Student: What surface does the binder cover on this C-type lectin domain-containing protein from Mytilus?

Tutor: Mainly the target's N-terminal helix, plus neighbouring strands and loops. Nothing here has been made or tested; structures and outcomes alike are computed.

Student: The target is: MGQKIKKLDTDFKVLGKDFRKTKWHKYDGHCYYYSSERADWFTAERKCREIGGYIVKIDDKKENSNIEANRAKKNYHHWIGLIDLKEGEWRWTYDQMKAVFTAWHPGYGSKGTNSNCVMLHASRTDWYEYDCHYKTLYICESNFCKIRLTNLSFKCIQ

The starting binder, a three-helix minibinder, is: ELSEEELDKKFDEIRKKFLEVMKEVLKLVEEGKIEEARKLHEKNVEELVEALTENGLNPPKPLQSLYKLNMSTFQEAVAEQQQ

Folding the sequences together gives this model.
Amino acid sequence: MGQKIKKLDTDFKVLGKDFRKTKWHKYDGHCYYYSSERADWFTAERKCREIGGYIVKIDDKKENSNIEANRAKKNYHHWIGLIDLKEGEWRWTYDQMKAVFTAWHPGYGSKGTNSNCVMLHASRTDWYEYDCHYKTLYICESNFCKIRLTNLSFKCIQ
Amino acid sequence: ELSEEELDKKFDEIRKKFLEVMKEVLKLVEEGKIEEARKLHEKNVEELVEALTENGLNPPKPLQSLYKLNMSTFQEAVAEQQQ
């Protein structure tokens, strides 16, 4: 018993360094990380996974508005997790589901040949497809803020 | 909102409270009260995550690591009691 508590205490303290490295904003059971560094879309997606999240999936208008309201850098575009695996078929990377809710700027979101990634506009809540190699800020999401008693057992399935 | 120093202090408070309850969990396991220990352990982990999240100490990967660490610690204690 005493050795297990000492080990937990030590490991907890070691992990403590990492709990301050990224600040996540909670909204409606989800947590969001707004990057301070710019990256192309592929690098952004990877960095989201490295910090334990995924590049953001926006499910409805209320979520879209909250994300825009909480951006620290409104003068920068932000990558979101929507990509075009086939021309004009926009899917979220998180779950591969087709986008049901969209917030396209007028004239955007139709079939394009080389603009396969989606960004949230710098000064508005609407979306633009753009070249995936363009470097801009990005938004990660995590469901970890949703942990409840009934959800703890589901995390053990791994 | 909170400074680094304030976050460190809050993290230490949360850690100490969690470990106090974990001592009770492990005592229940040693007494063979496994289901009671499991219920207290699950509640303790849930309260830990809630306290961390409320204070902005909630990056997903460290949280997942703490969860896995605590689950393996409990599982090891149960296995040792049952040998």

I'll name binder residues as mutated and target residues as their partners. The first design combines Arg15 to Glu, Thr73 to Ile and Glu76 to Arg. Arg15 and Glu76 form salt bridges with Asp9 and Lys4, while Thr73 grazes Lys4 and Leu8. Beneficial, detrimental or neutral?

Tutor: Strongly detrimental, in the prediction, with no reliable placement. Both reversals probably turn attraction into repulsion, though neither is isolated.

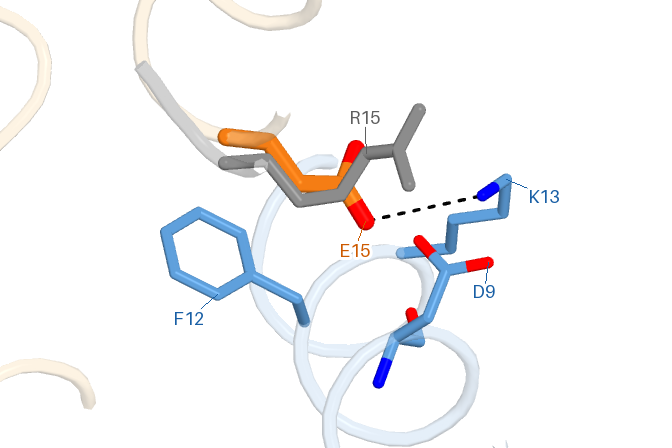
Arg15 to Glu near target Asp9, Phe12 and Lys13, with the old side chain gray, the new orange and target residues blue. These views use one predicted model apiece and draw its polar contacts as dashes; some don't hold up in repeat predictions, and the text doesn't count them.

Student: Take Asp8 to Trp, Val49 to Leu and Thr73 to Gln. Asp8 pairs with Arg20, and helix 2's Val49 touches Ile147. Weaker or stronger?

Tutor: Predicted weaker, with an uncertain pose. Tryptophan cannot keep the salt bridge, but any of the three could be responsible.

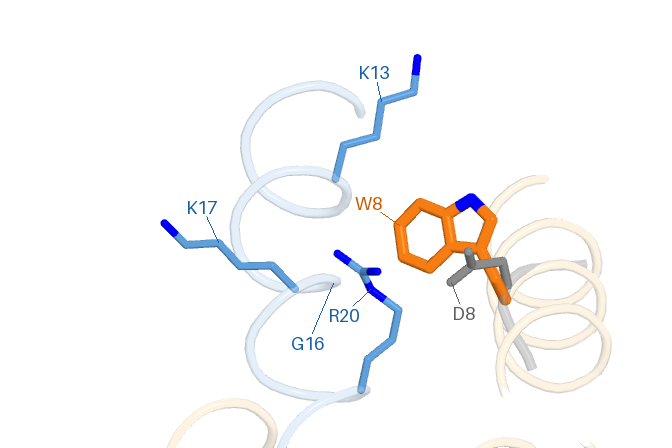
Asp8 to Trp near target Gly16 and Arg20.

Student: Helix 1's Phe11 rests against Phe12, Gly16 and Phe19. True or false: Phe11 to Arg binds about as well as the best design so far?

Tutor: False; it is predicted to bind worse, and its contacts are unresolved. A charged side chain probably suits that aromatic patch poorly.

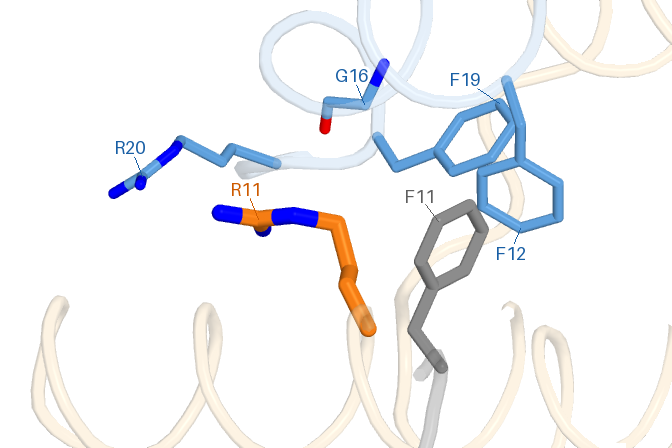
Phe11 to Arg near target Phe12, Gly16 and Phe19.

Student: Pro59, in the loop before helix 3, touches Phe19. Does Pro59 to Arg make a stronger or weaker binder?

Tutor: Weaker, as modelled, without a dependable pose. Arginine may be too long for this spot.

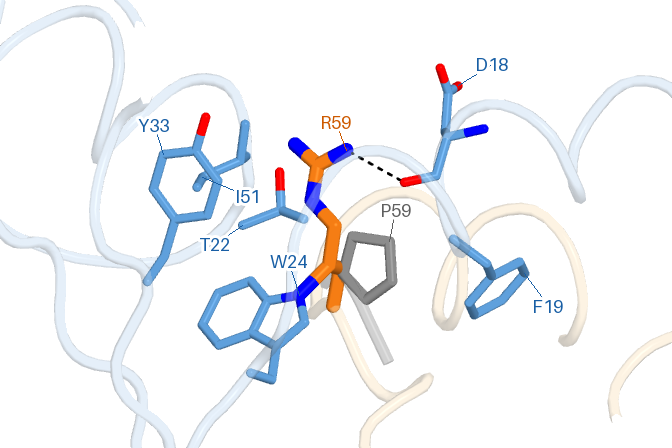
Pro59 to Arg near target Phe19, Thr22 and Trp24.

Student: Helix 3's Leu69 meets Leu8 and Asp11. How does Leu69 to Asn stack up?

Tutor: Roughly level in predicted binding. Asparagine hydrogen-bonds to Asp11, perhaps offsetting the lost Leu8 contact. It isn't carried forward.

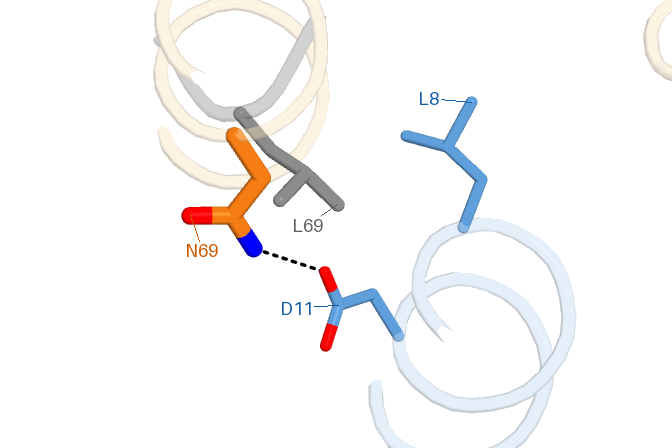
Leu69 to Asn near target Leu8 and Asp11.

Student: Leu63, also in helix 3, lies against Phe19 and Phe144. Which label fits Leu63 to Ala?

Tutor: Neutral, by prediction, so leucine stays. Alanine makes no lasting contact, but the binder's Pro59 reaches Phe144, possibly compensating.

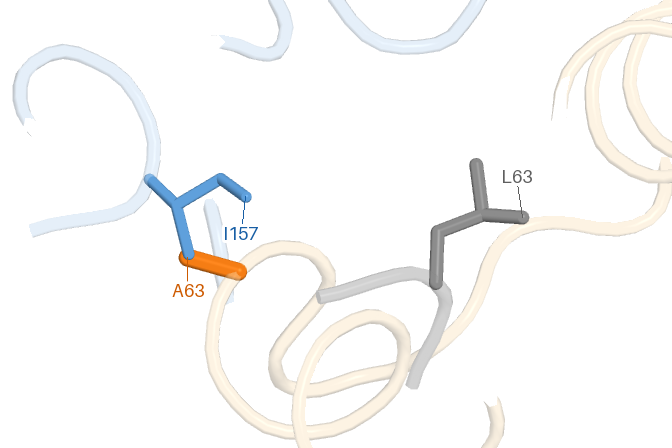
Leu63 to Ala near target Ile157, with the old binder overlaid on the new pose.

Student: Consider Glu46 to Asp, Pro60 to Val and Tyr67 to Arg. Glu46 touches Leu149, Pro60 sits against Trp24, Gly52 and Ser142, and Tyr67 hydrogen-bonds to Leu152's backbone. Weaker or stronger?

Tutor: Expected to be weaker, with no convincing placement. Losing proline's rigidity at the start of helix 3 might matter, but the effects can't be separated.

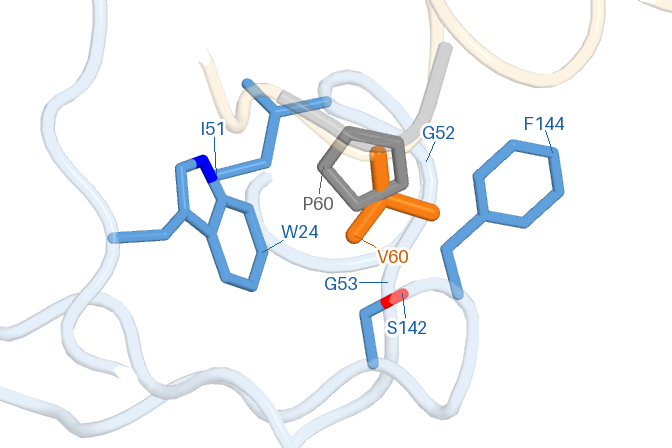
Pro60 to Val near target Trp24, Gly52 and Ser142, overlaid on the earlier pose.

Student: Helix 2's Lys43 has no regular partner. My claim is that Lys43 to His binds about equally. True?

Tutor: True, as predicted. Histidine finds no partner either, which likely explains it. Lysine stays.

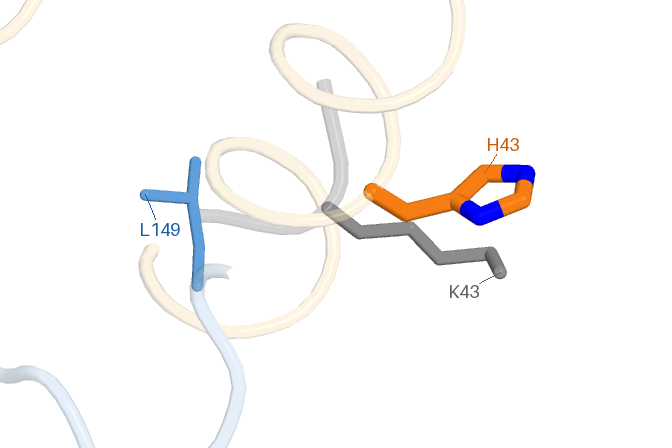
Lys43 to His near target Leu149.

Student: Helix 3's Gln64 leans on Phe144. Is the Gln64 to Ser variant stronger or weaker?

Tutor: Predicted weaker, and not reliably placed. Serine may be too short to cover the ring.

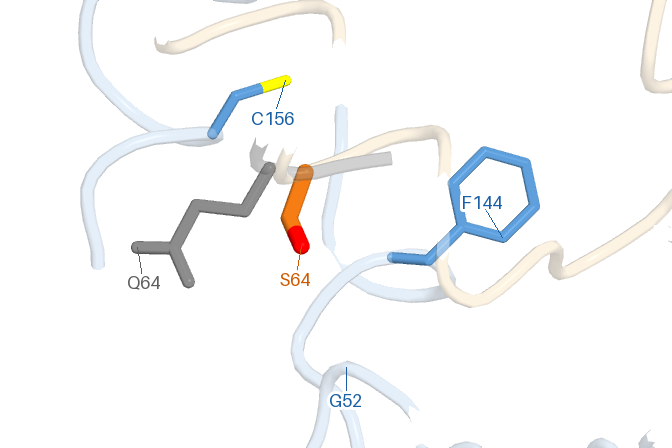
Gln64 to Ser near target Gly52 and Phe144.

Student: Met71, further along, lacks a consistent contact. How does Met71 to Val compare?

Tutor: About level in the model, and not kept. Valine only brushes Leu152, suggesting a peripheral position.

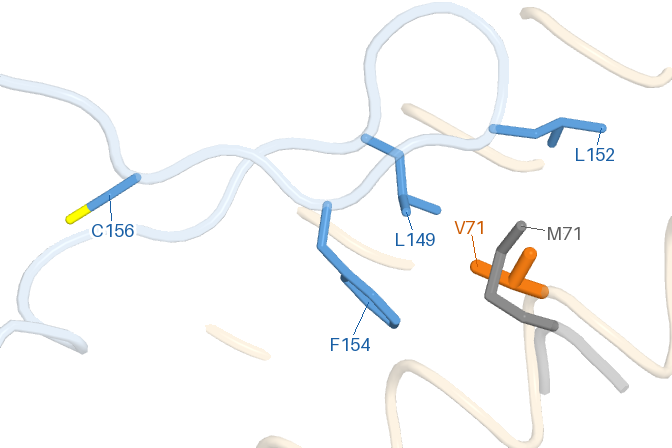
Met71 to Val near target Leu149 and Leu152.

Student: Now Leu26 to Gln, Glu46 to Ala and Leu48 to Tyr. Leu26 covers Met1 and Ile5, Glu46 meets Leu149, and Leu48 touches Phe12. Beneficial, detrimental or neutral?

Tutor: Predicted to be heavily detrimental, with the pose unresolved. Added polarity at 26 and bulk at 48 could both disturb hydrophobic packing.

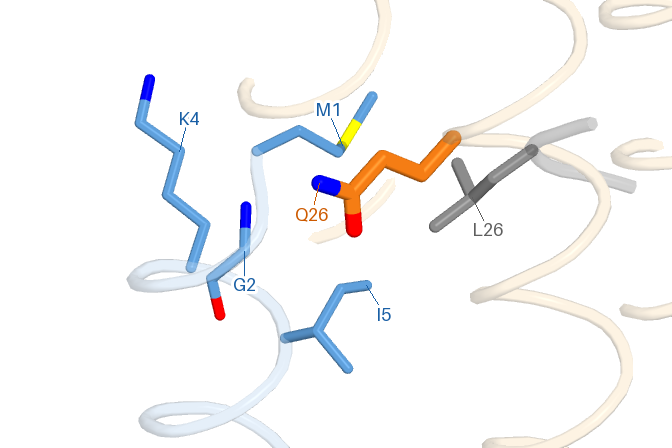
Leu26 to Gln near target Met1 and Ile5.

Student: What about Glu4 to Leu, Phe11 to Leu and Tyr67 to Ser? Glu4 skims Arg20, Phe11 sits in the aromatic patch, and Tyr67 contacts Leu152 and Lys155. Weaker or stronger?

Tutor: Much weaker by prediction, with no trustworthy pose. Removing two rings plausibly costs packing, though no mutation can be singled out.

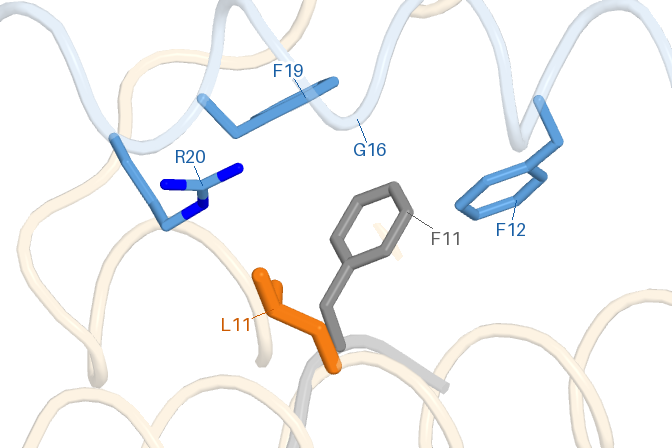
Phe11 to Leu near target Phe12 and Phe19, overlaid on the earlier pose.

Student: Helix 2's Leu52 touches Phe19. True or false: Leu52 to Tyr binds about equally?

Tutor: False; modelled binding is worse and the placement unclear. Tyrosine's larger ring and hydroxyl may not fit there.

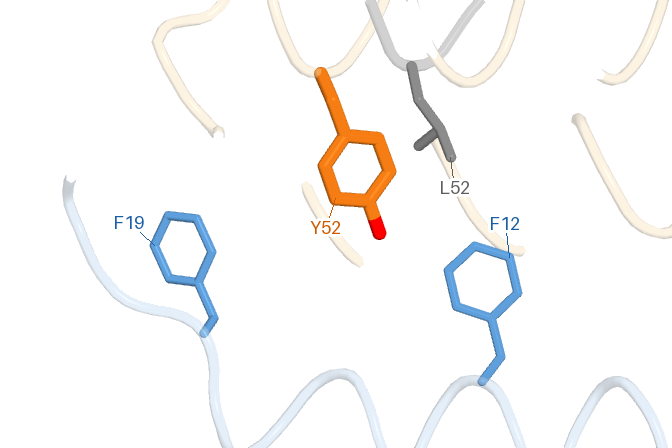
Leu52 to Tyr near target Phe12 and Phe19.

Student: Back to Pro59, against Phe19. Is Pro59 to Ser stronger or weaker than the best design so far?

Tutor: Predicted far stronger, so it is carried forward. Serine still touches Phe19 and hydrogen-bonds to Thr22 and to the backbone of target Asp18, Phe19, Lys21 and Thr22. Unlike proline, it has a backbone NH to donate. Arginine has one too, so serine's small size and hydroxyl probably matter.

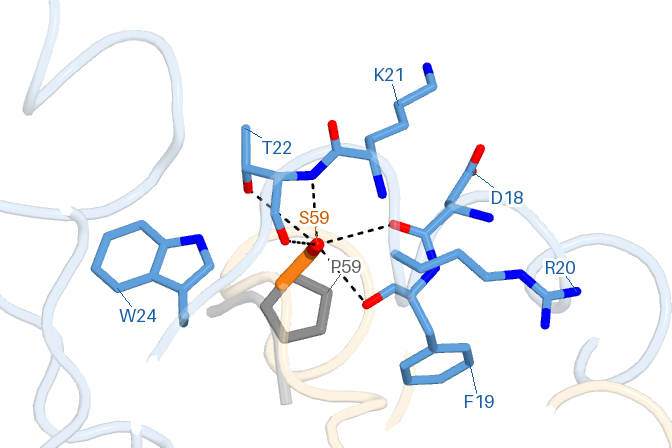
Pro59 to Ser near target Asp18, Phe19, Lys21 and Thr22.

Student: In that design, helix 2's Thr53 hydrogen-bonds to Lys26 and touches Cys145. How does Thr53 to Ile stack up?

Tutor: Roughly level, computationally, so threonine stays. Isoleucine meets Phe144 instead, perhaps trading a hydrogen bond for hydrophobic contact.

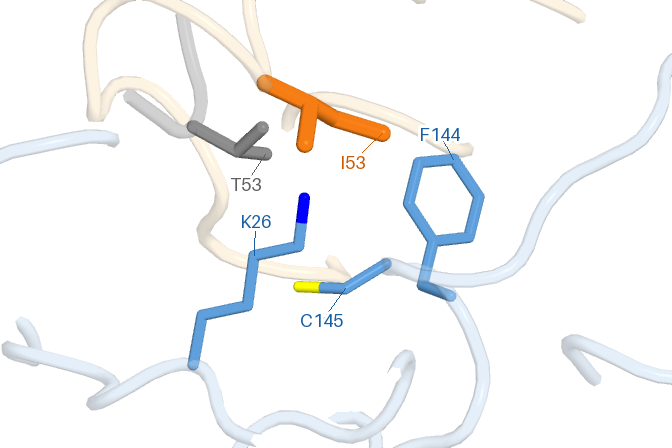
Thr53 to Ile near target Lys26, Phe144 and Cys145.

Student: Pro62, early in helix 3, lies against Asp18 and Phe19. Which label for Pro62 to Tyr?

Tutor: Severely detrimental, as predicted. Tyrosine keeps both partners, so its contacts don't explain the drop. Proline's compact ring may help shape this turn.

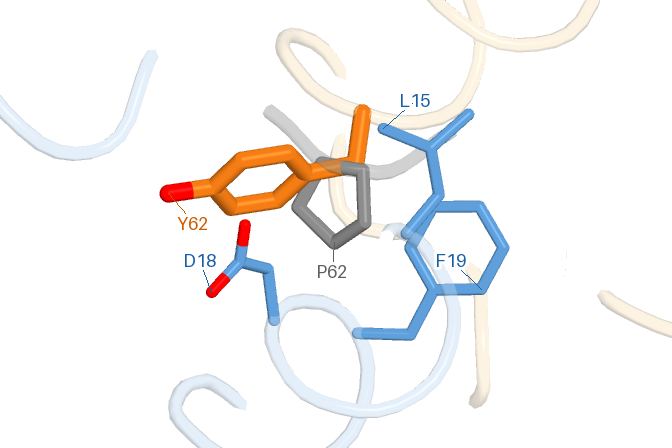
Pro62 to Tyr near target Leu15, Asp18 and Phe19.

Student: Take Phe18 to Asn, Lys61 to Ile and Ser65 to Ala. Phe18 touches Leu8 and Phe12, Lys61 meets Ile51 and Gly52 and hydrogen-bonds to Glu50's backbone, and Ser65 touches Leu15. Weaker or stronger?

Tutor: Predicted stronger, and all three are kept. The binder's Asn18 retains Phe12, Ile61 keeps Ile51 and Gly52 without the hydrogen bond, and Ala65 stays against Leu15. Nonpolar side chains may suit Ile51 and Leu15 better, but the credit can't be divided.

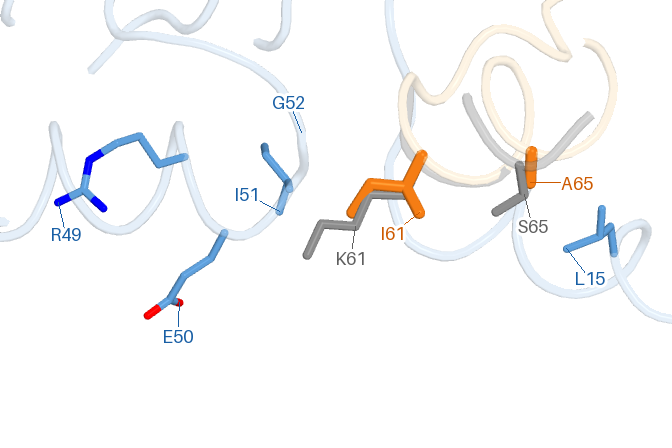
Lys61 to Ile and Ser65 to Ala near target Leu15, Glu50, Ile51 and Gly52.

Student: Which design is best overall?

Tutor: That one, combining Asn18, Ser59, Ile61 and Ala65. It has a confidently modelled interface and is predicted to bind far better than the start: ELSEEELDKKFDEIRKKNLEVMKEVLKLVEEGKIEEARKLHEKNVEELVEALTENGLNSPIPLQALYKLNMSTFQEAVAEQQQ

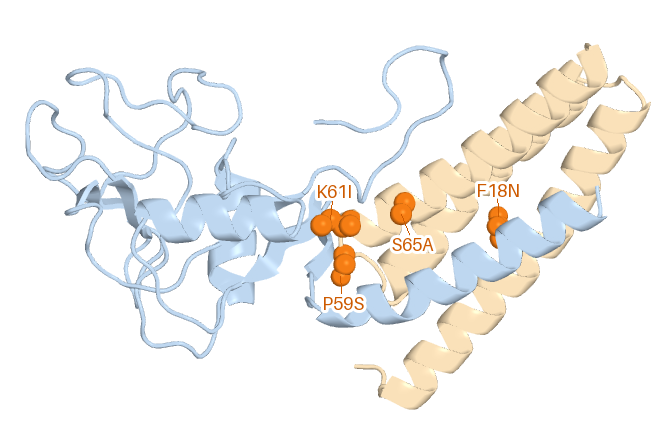
The final complex, target pale blue and binder pale orange, with changed side chains as orange spheres.

Student: So what does this target want?

Tutor: The predictions favor hydrophobic cover for target Phe12, Leu15 and Phe19, supplied by binder Phe11, Leu48, Leu52 and Leu66. They favor a small hydrogen-bonding serine at binder position 59, proline at 62 and glutamine over serine at 64. Ile61 and Ala65 are supported only together with Asn18. Binder Asp8, Arg15 and Glu80 supply opposite charges to target Arg20, Asp9 and Lys4, though their individual worth is unknown.

Binder positions 43, 53, 63, 69 and 71 each tolerate the one replacement tried. The predictions argue against arginine at 11 or 59, tyrosine at 52 or 62 and, more tentatively, reversing charges that form salt bridges.